Target, an IrrE N-terminal-like domain-containing protein from Ammonifex: MLAERIRACVEGVISIYGLVHPEELAERLGLTVVEVRDSLKAVRGAFICKKGLKLVCIDANLPTLHRHAAVLHECGHYLLHPGENRFFIESRTFLPSGRKELEATLFALFYLVEWNRDLLERLEHNLHRFAKAHGLPLRVAEVAAAALRKSEENRKLPQKIMGGL

Starting design, a 64-residue minibinder: SDLSGKYLIMFKNKKGELVDAEIADSKEEAIEIAREYVKKNDVIAEIYKLRELSKNRAEAFRII

The predicted pose of the binder on its target:
């Protein structure tokens, strides 16, 4: 399953590099975060791997939570979409344009669920509100929520409240 | 380090959307890359100079 593969990637990344600030993860991956001082308009960020450089280009005007998600999205491209002379663009649209964009956005959301747990708790575990706070598409939140519910359903332990009898 | 003297070229379509990017080792190389790309594509090229802020962090500011 697509979501299971992406979650496994996130778990592996955390195991190897630690559960750290999104920009610290980029550094540990050997990436350089580049703040672009001119507006990228409909684009939040881009990943460029060329001439021995691995650049995570981010619109300098993004709100903090949107910046965290954008950095992680580009980390997702680095990890999930290998190749020489890579170039990927993250649009600000509400729907990812194609499978690779969906995968990178799912990577970002699954990482943020682990890293920004305080916000998730303040939003009462409402994944749609959590994704929206990071500027992530609601469709991606729906895919992530379904994957998380399926993982809970696969647990062997009873879910009944013991004291109810 | 590796960012010193480097340039980022961003190619944008008519709507102002980023559609491609390149890296150059000099301003002159960036201009030539941009010129050749614009000949083949219906885009606007923007050239940024990269400035290192700290380890693994930089900024790009537009010069053309």
């Amino acid at each position: 399953m697509l979501a299971e593969r992406i979650r496994a990637c996130v778990e592996g990344v955390i195991s190897i590099y630690g559960l750290v600030h999104p920009e610290e993860l980029a550094e540990r991956l050997g990436l350089t975060v580049v703040e672009v001082r001119d507006s990228l308009k409909a684009v939040r960020g881009a990943f460029i791997c060329k001439k021995g450089l691995k650049l995570v280009c981010i619109d300098a005007n993004l709100p903090t939570l949107h910046r965290h998600a954008a950095v992680l999205h580009e980390c997702g491209h680095y990890l999930l979409h290998p190749g020489e002379n890579r170039f990927f663009i993250e649009s600000r649209t509400f729907l990812p344009s194609g499978r690779k964009e969906l995968e990178a956005t799912l990577f970002a959301l699954f990482y943020l669920v682990e890293w920004n747990r305080d916000l998730l708790e303040r939003l009462e575990h409402n994944l749609h509100r959590f994704a929206k706070a990071h500027g992530l598409p609601l469709r991606v939140a729906e895919v992530a929520a379904a994957a998380l519910r399926k993982s809970e359903e696969n647990r062997k332990l009873p879910q009944k409240i013991m004291g109810g009898l | 380090s590796d960012l010193s003297g480097k340039y980022l070229i961003m190619f944008k379509n008519k709507k102002g959307e980023l559609v491609d990017a390149e890296i150059a080792d000099s301003k002159e190389e960036a201009i030539e890359i941009a010129r050749e790309y614009v000949k083949k594509n219906d885009v606007i090229a923007e050239i940024y100079k990269l400035r290192e802020l700290s380890k693994n962090r930089a900024e790009a500011f537009r010069i053309i």

The site lay along an exposed target strand, where Val33, Glu35 and Arg37 paired through their backbones with the binder's fourth strand. Nearby, the binder's second strand covered target Ile48, Leu53 and Leu55, a nonpolar patch bordered by Lys50 and Lys51. All structures and outcomes here were computed predictions, not laboratory measurements.

The first variant, S1M, changed the binder's terminal serine, which had no stable contact with the target. It was flagged as probably indistinguishable in binding from the starting design, which remained the running best. Met1 lay against target Gly52 and Leu53, but a contact made by a mobile chain end may have been worth little.

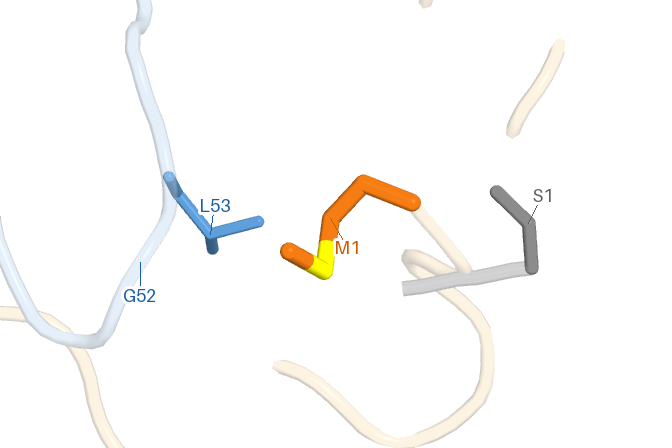
S1M near target Gly52 and Leu53, with the old binder laid onto the new pose, the old side chain gray, the new one orange and target residues blue. The close-ups each come from a single predicted structure, whose polar contacts are dashed; the description keeps to bonds found in a majority of the models.

L8K replaced a first-strand leucine that grazed target Ile48 and Cys57. Its predicted effect on affinity was strongly detrimental. Lys8 pressed more closely on both, while binder Ile23 lost target Leu53 and Leu55. Placing a charge among nonpolar side chains probably cost more than the closer packing returned.

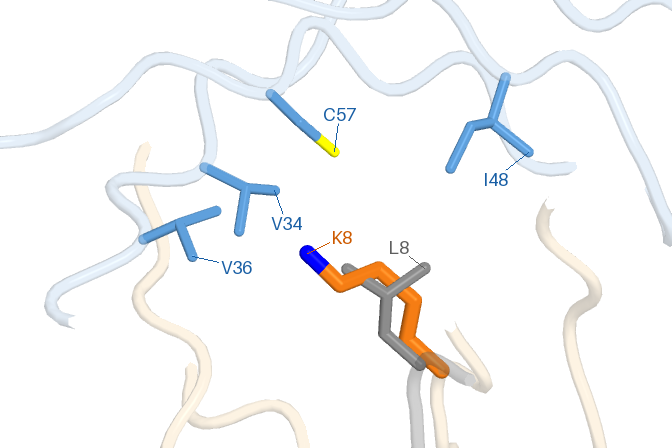
L8K among target Val34, Val36, Ile48 and Cys57.

M10N, E22D and K55R came together. Binder Met10 had rested on target Leu40, Glu22 had formed a salt bridge with target Lys50, and Lys55 had brushed target Glu27. The predicted effect on binding was unfavorable. Asp22 kept its bridge and Arg55 made one with Glu27, but Asn10 hardly reached Leu40, and binder Ala21 lost a backbone hydrogen bond to Lys50. Lost nonpolar packing may have outweighed the added charge pair, though no change was isolated.

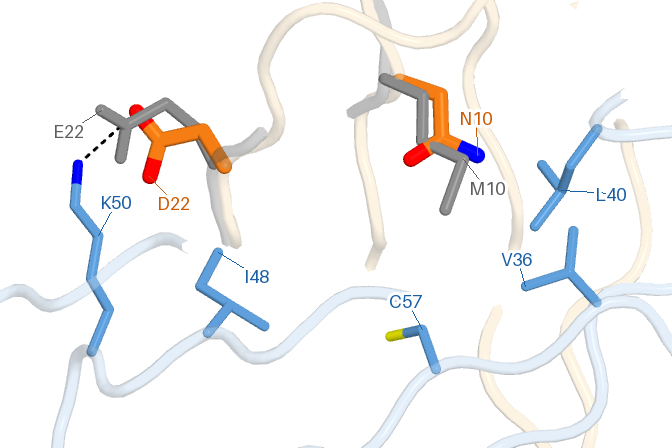
M10N and E22D with target Val36, Leu40, Ile48, Lys50 and Cys57.

D20E and E22D exchanged two acids on the binder's second strand, where Asp20 had skimmed target Lys50 and Phe87 and Glu22 had paired with Lys50. Versus the running best, the variant was expected to bind about equally well, and it was not kept. The salt bridge passed to Glu20, suggesting that either position could supply the lysine's partner.

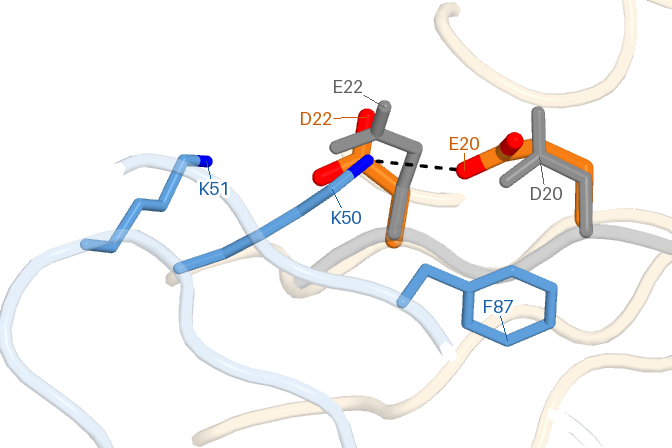
D20E and E22D beside target Lys50, Lys51 and Phe87.

D25F replaced a binder loop aspartate that formed a salt bridge with target Lys51. It was flagged as probably binding more tightly and became the running best. Phe25 lay against Lys51, while binder Leu3 gained target Thr32 and binder Lys6 left target Leu53. Lysine has a long hydrocarbon stem, and covering it may have been worth more than a charge pair weakened by water.

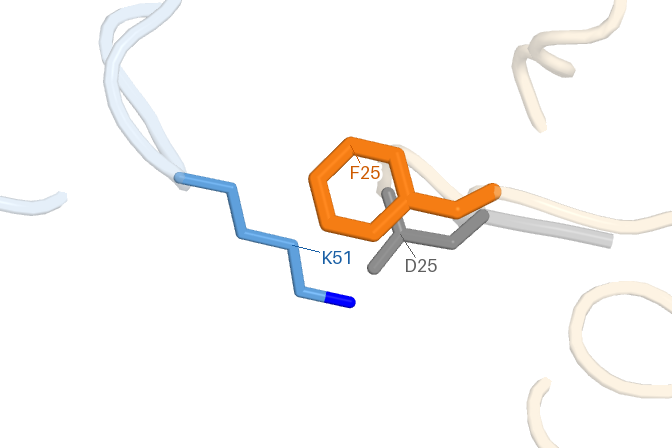
D25F beside target Lys51.

R62E reversed the charge of a fourth-strand arginine paired with target Asp38. Essentially no effect on affinity was expected, and Arg62 stayed. Glu62 now sat near a like charge, but binder Glu46 was no longer close to that same aspartate, so one repulsion may have replaced another. The original salt bridge appeared dispensable.

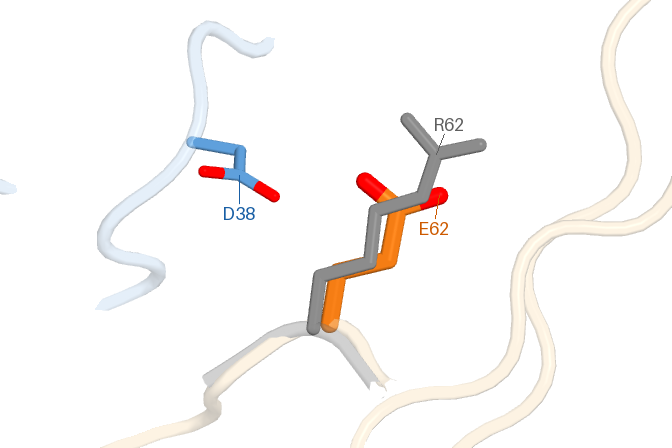
R62E beside target Asp38.

L8V shortened the binder leucine lying in light contact with target Ile48 and Cys57. Its modelled effect on binding was roughly null, and Leu8 was retained. Val8 grazed target Ile48 and Leu55, and binder Asn56 lost a hydrogen bond to the backbone of target Leu31. Set beside L8K, this suggested that nonpolar character mattered more here than exact size.

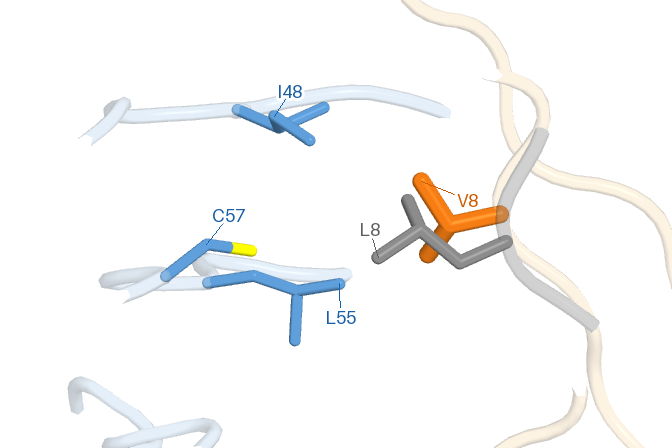
L8V near target Ile48, Leu55 and Cys57.

E22A removed the binder's partner for target Lys50, while A58E altered a fourth-strand alanine whose backbone bonded to target Val33 and Glu35. Versus the running best, the pair was predicted to bind far worse. Glu58 kept the backbone bonds, but Ala22 scarcely met Lys50, and binder Ile23 lost its packing there too. Both the missing bridge and an acid crowded against the paired strands could have contributed.

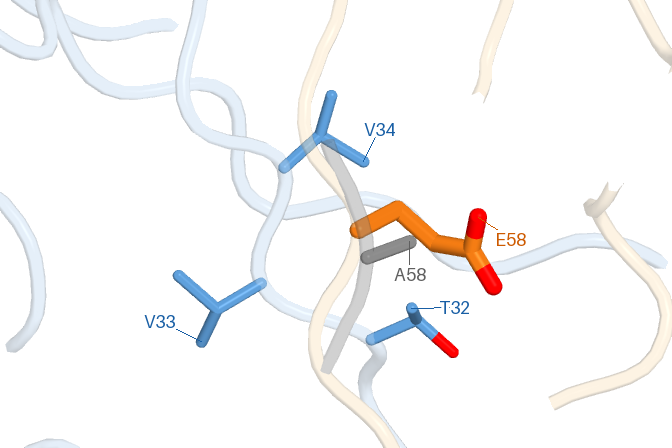
A58E alongside target Thr32, Val33 and Val34.

The next variant combined E22D, Y48F and F61T. Binder Glu22 had paired with target Lys50, third-strand Tyr48 had rested on target Val36 and Asp38, and Phe61 had made no lasting contact. Flagged as a probably tighter binder, it became the running best. Asp22 now bridged to target Lys51, which binder Glu29 released; Phe48 kept the tyrosine's contacts; and Thr61 brushed target Arg37. Dropping the hydroxyl may have suited the valine's surroundings, but these small shifts did not clearly explain the gain.

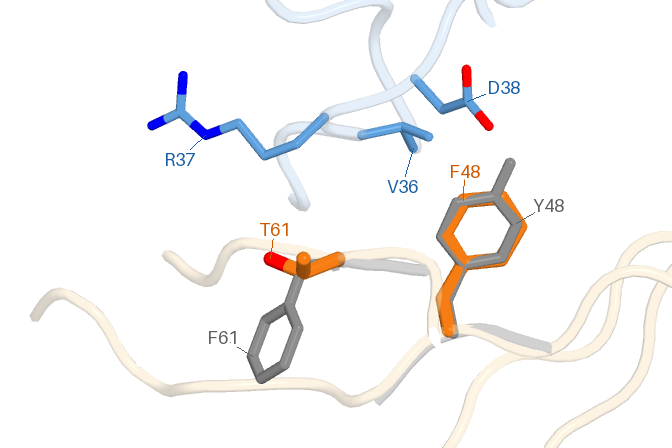
Y48F and F61T near target Val36, Arg37 and Asp38.

A58L, on its own, enlarged the binder alanine paired with target Val33 and Glu35. The computed effect on affinity was detrimental. Leu58 kept the backbone bonds and added packing on target Thr32 and Val34. Although salt bridges appeared elsewhere, binder Ile23 lost target Lys50 and binder Arg62 lost its bridge to target Asp38. Extra bulk at the strand junction probably disturbed how the rest of the binder sat.

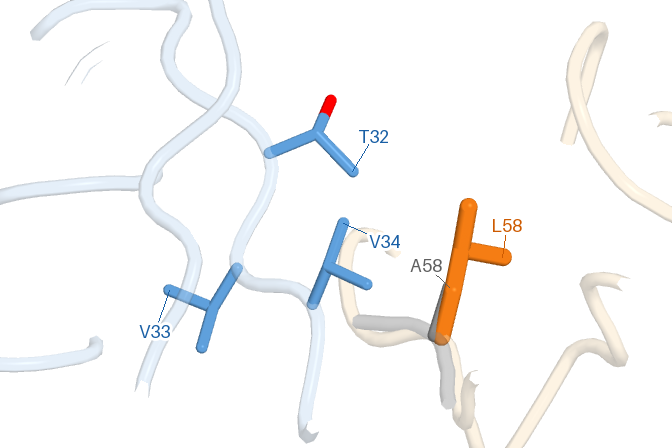
A58L alongside target Thr32, Val33 and Val34.

I23T changed a second-strand isoleucine nestled among target Ile48, Lys50, Leu53 and Leu55, with a backbone hydrogen bond to Lys51. The prediction put its effect on binding as unfavorable. Thr23 retained only that bond and the Leu53 contact, and farther away binder Glu59 and Ala60 lost their bonds to target Arg37. Threonine was probably too small and polar for this patch.

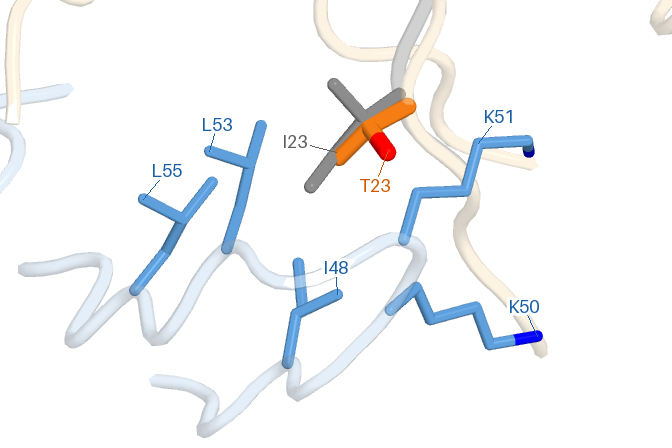
I23T among target Ile48, Lys50, Lys51, Leu53 and Leu55.

A58M and E59Y altered neighbours on the binder's fourth strand: the backbone-paired alanine and a glutamate bridged to target Arg37. Versus the running best, the variant was modelled to bind worse. Met58 reached target Thr32 and Val34, Tyr59 leaned on Arg37 without a charge pair, and binder Ala60 lost target Val36. The losses seen with A58L recurred, again pointing to bulk at position 58, though the missing bridge may have added to the cost.

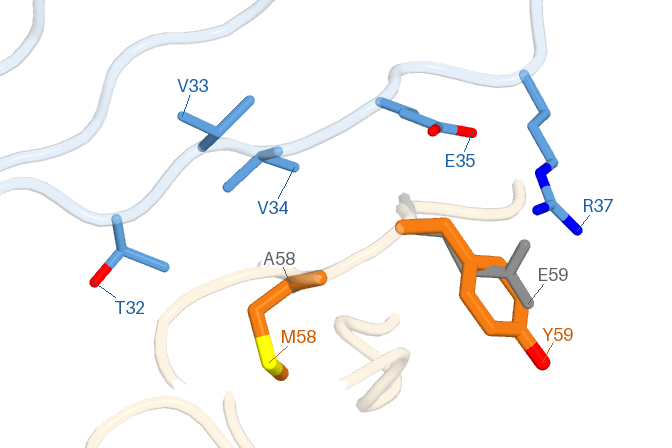
A58M and E59Y along target Thr32 to Glu35 and Arg37.

S1Y, G16W and E29D changed three peripheral binder residues. Ser1 had only skimmed target Thr32 and Leu53, Gly16 target Lys41, and the helical Glu29 target Lys51. The expected effect on affinity was detrimental. Trp16 settled against Lys41, Tyr1 grazed Leu53, and Asp29 had no lasting partner. The contacts did not explain the decline, although replacing a loop glycine can strain a backbone.

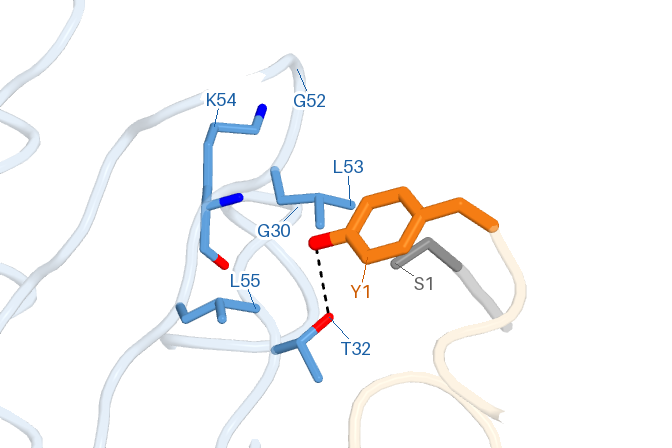
S1Y near target Thr32, Gly52, Leu53 and Leu55.

L3R, N56I and A58S followed. Binder Leu3 had lain on target Thr32, Leu53 and Leu55, Asn56 had touched target Glu27 and bonded to the Val33 backbone, and Ala58 had continued that pairing. The computed effect on binding was unfavorable. Ile56 and Ser58 preserved their contacts, but Arg3 held none, and binder Ala60 lost its backbone bond to target Arg37. Removing a leucine from the nonpolar patch was one plausible cause among the three.

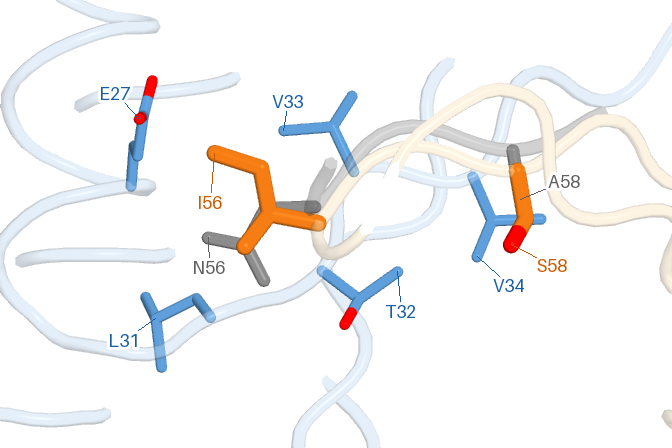
N56I and A58S near target Glu27 and Leu31 to Val34.

I23E, E46D and E59S replaced the binder's isoleucine on the nonpolar patch, a third-strand glutamate close to target Asp38, and the glutamate bridged to target Arg37. Versus the running best, this variant was predicted to bind worse. Binder Glu23 touched only target Leu53, Asp46 stood clear of the target, and Ser59 could not sustain the bridge. Any relief of repulsion was probably outweighed by lost packing and charge pairing, consistent with I23T.

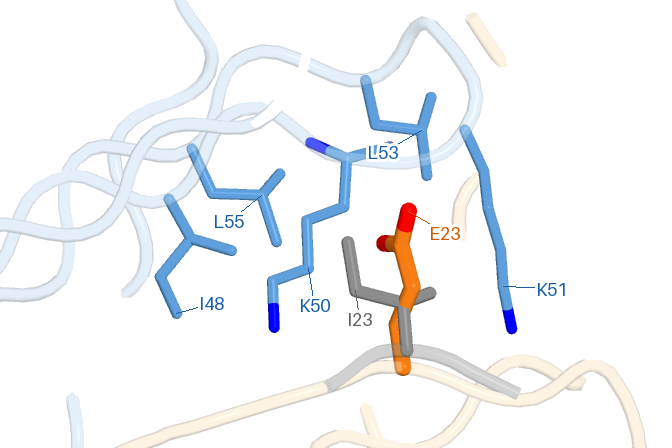
I23E among target Ile48, Lys50, Lys51, Leu53 and Leu55.

L18M and V19Y sat where a binder loop entered the second strand. Leu18 had contacted target Val43, Phe87 and Ile89, while Val19 had just reached the latter two. The pair was flagged as probably binding more tightly and became the running best. Met18 lay on target Val43 and Ala46, and Tyr19 on target Arg92. Binder Lys12 gained hydrogen bonds to target Ser39 and the Lys41 backbone, and binder Met10 moved from target Leu40 to Cys57. Aromatic rings often pack well on arginine, and a flexible methionine may have let the loop settle, but their contributions could not be separated.

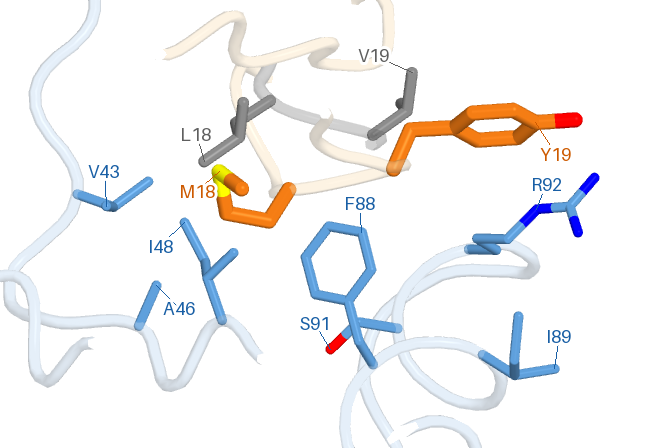
L18M and V19Y with target Val43, Ala46, Ile89 and Arg92.

K14W, E59K and A60Q came as a set. Binder Lys14 had brushed target Lys41, Glu59 had bridged to target Arg37, and Ala60 had rested on target Val36 while bonding to the Glu35 and Arg37 backbones. The predicted effect on affinity was strongly detrimental. The binder shifted, Trp14 and Lys59 found no stable partners, and Gln60 kept Val36 but lost both backbone bonds. Repulsion from Arg37 and a larger residue at position 60 may together have pried the strands apart.

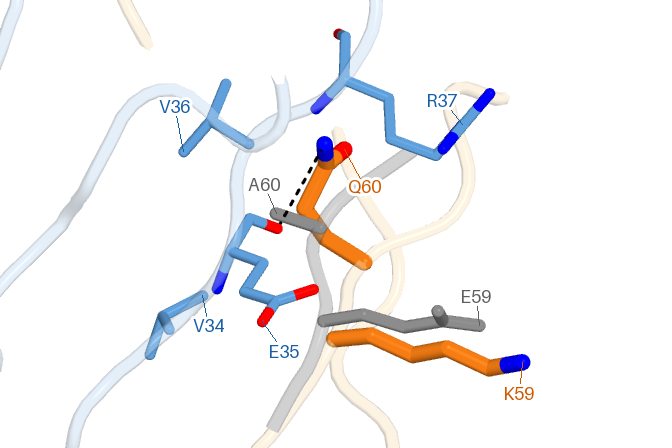
A60Q and E59K along target Val34 to Arg37.

N56S and R62N changed both ends of the binder's paired segment. Asn56 had contacted target Glu27 and Val33; Arg62 by now hydrogen-bonded to the backbones of target Arg37 and Asp38 and lay against Asp38 and Leu40. The modelled effect on binding was strongly unfavorable. Ser56 kept its contacts and added a hydrogen bond to Glu27, whereas Asn62 disengaged. That hinted at position 62, with some doubt: the change was not isolated, and glutamate had been tolerated there before these additional contacts formed.

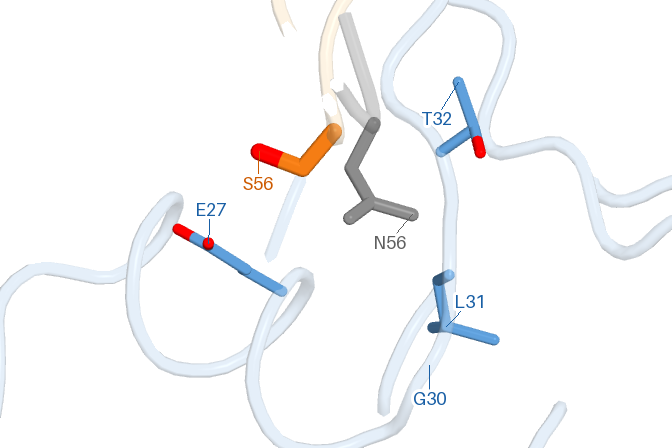
N56S near target Glu27, Gly30, Leu31 and Thr32.

The best design overall carried L18M, V19Y, E22D, D25F, Y48F and F61T. It was predicted to bind far better than the start, with a confidently modelled interface.

Final design: SDLSGKYLIMFKNKKGEMYDADIAFSKEEAIEIAREYVKKNDVIAEIFKLRELSKNRAEATRII

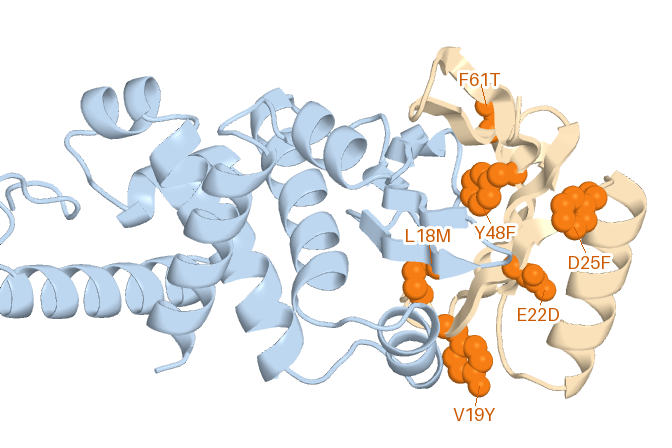
The final complex, with the target pale blue, the binder pale orange and side chains that differ from the start as orange spheres.

The predictions favored a binder whose residues 56 to 62 paired with the target's backbone from Val33 to Arg37. That segment fared best with alanine at 58 and 60, an acid at 59 facing target Arg37, and probably a long side chain at 62. Binder Arg57 bridged to target Glu23 and Glu35 but was never varied. Beside the paired strands, the favored residues were nonpolar ones at binder positions 3, 8, 10 and 23, covering target Ile48, Leu53 and Cys57, and phenylalanine at 25 against target Lys51, the only gain traced to a single change. Binder Met18 with Tyr19, and Asp22 with Phe48 and Thr61, were supported only as groups. The predictions argued against a charge at 8, polar residues at 23 and bulk at 58, and, less directly, against a positive charge at 59 or a larger residue at 60.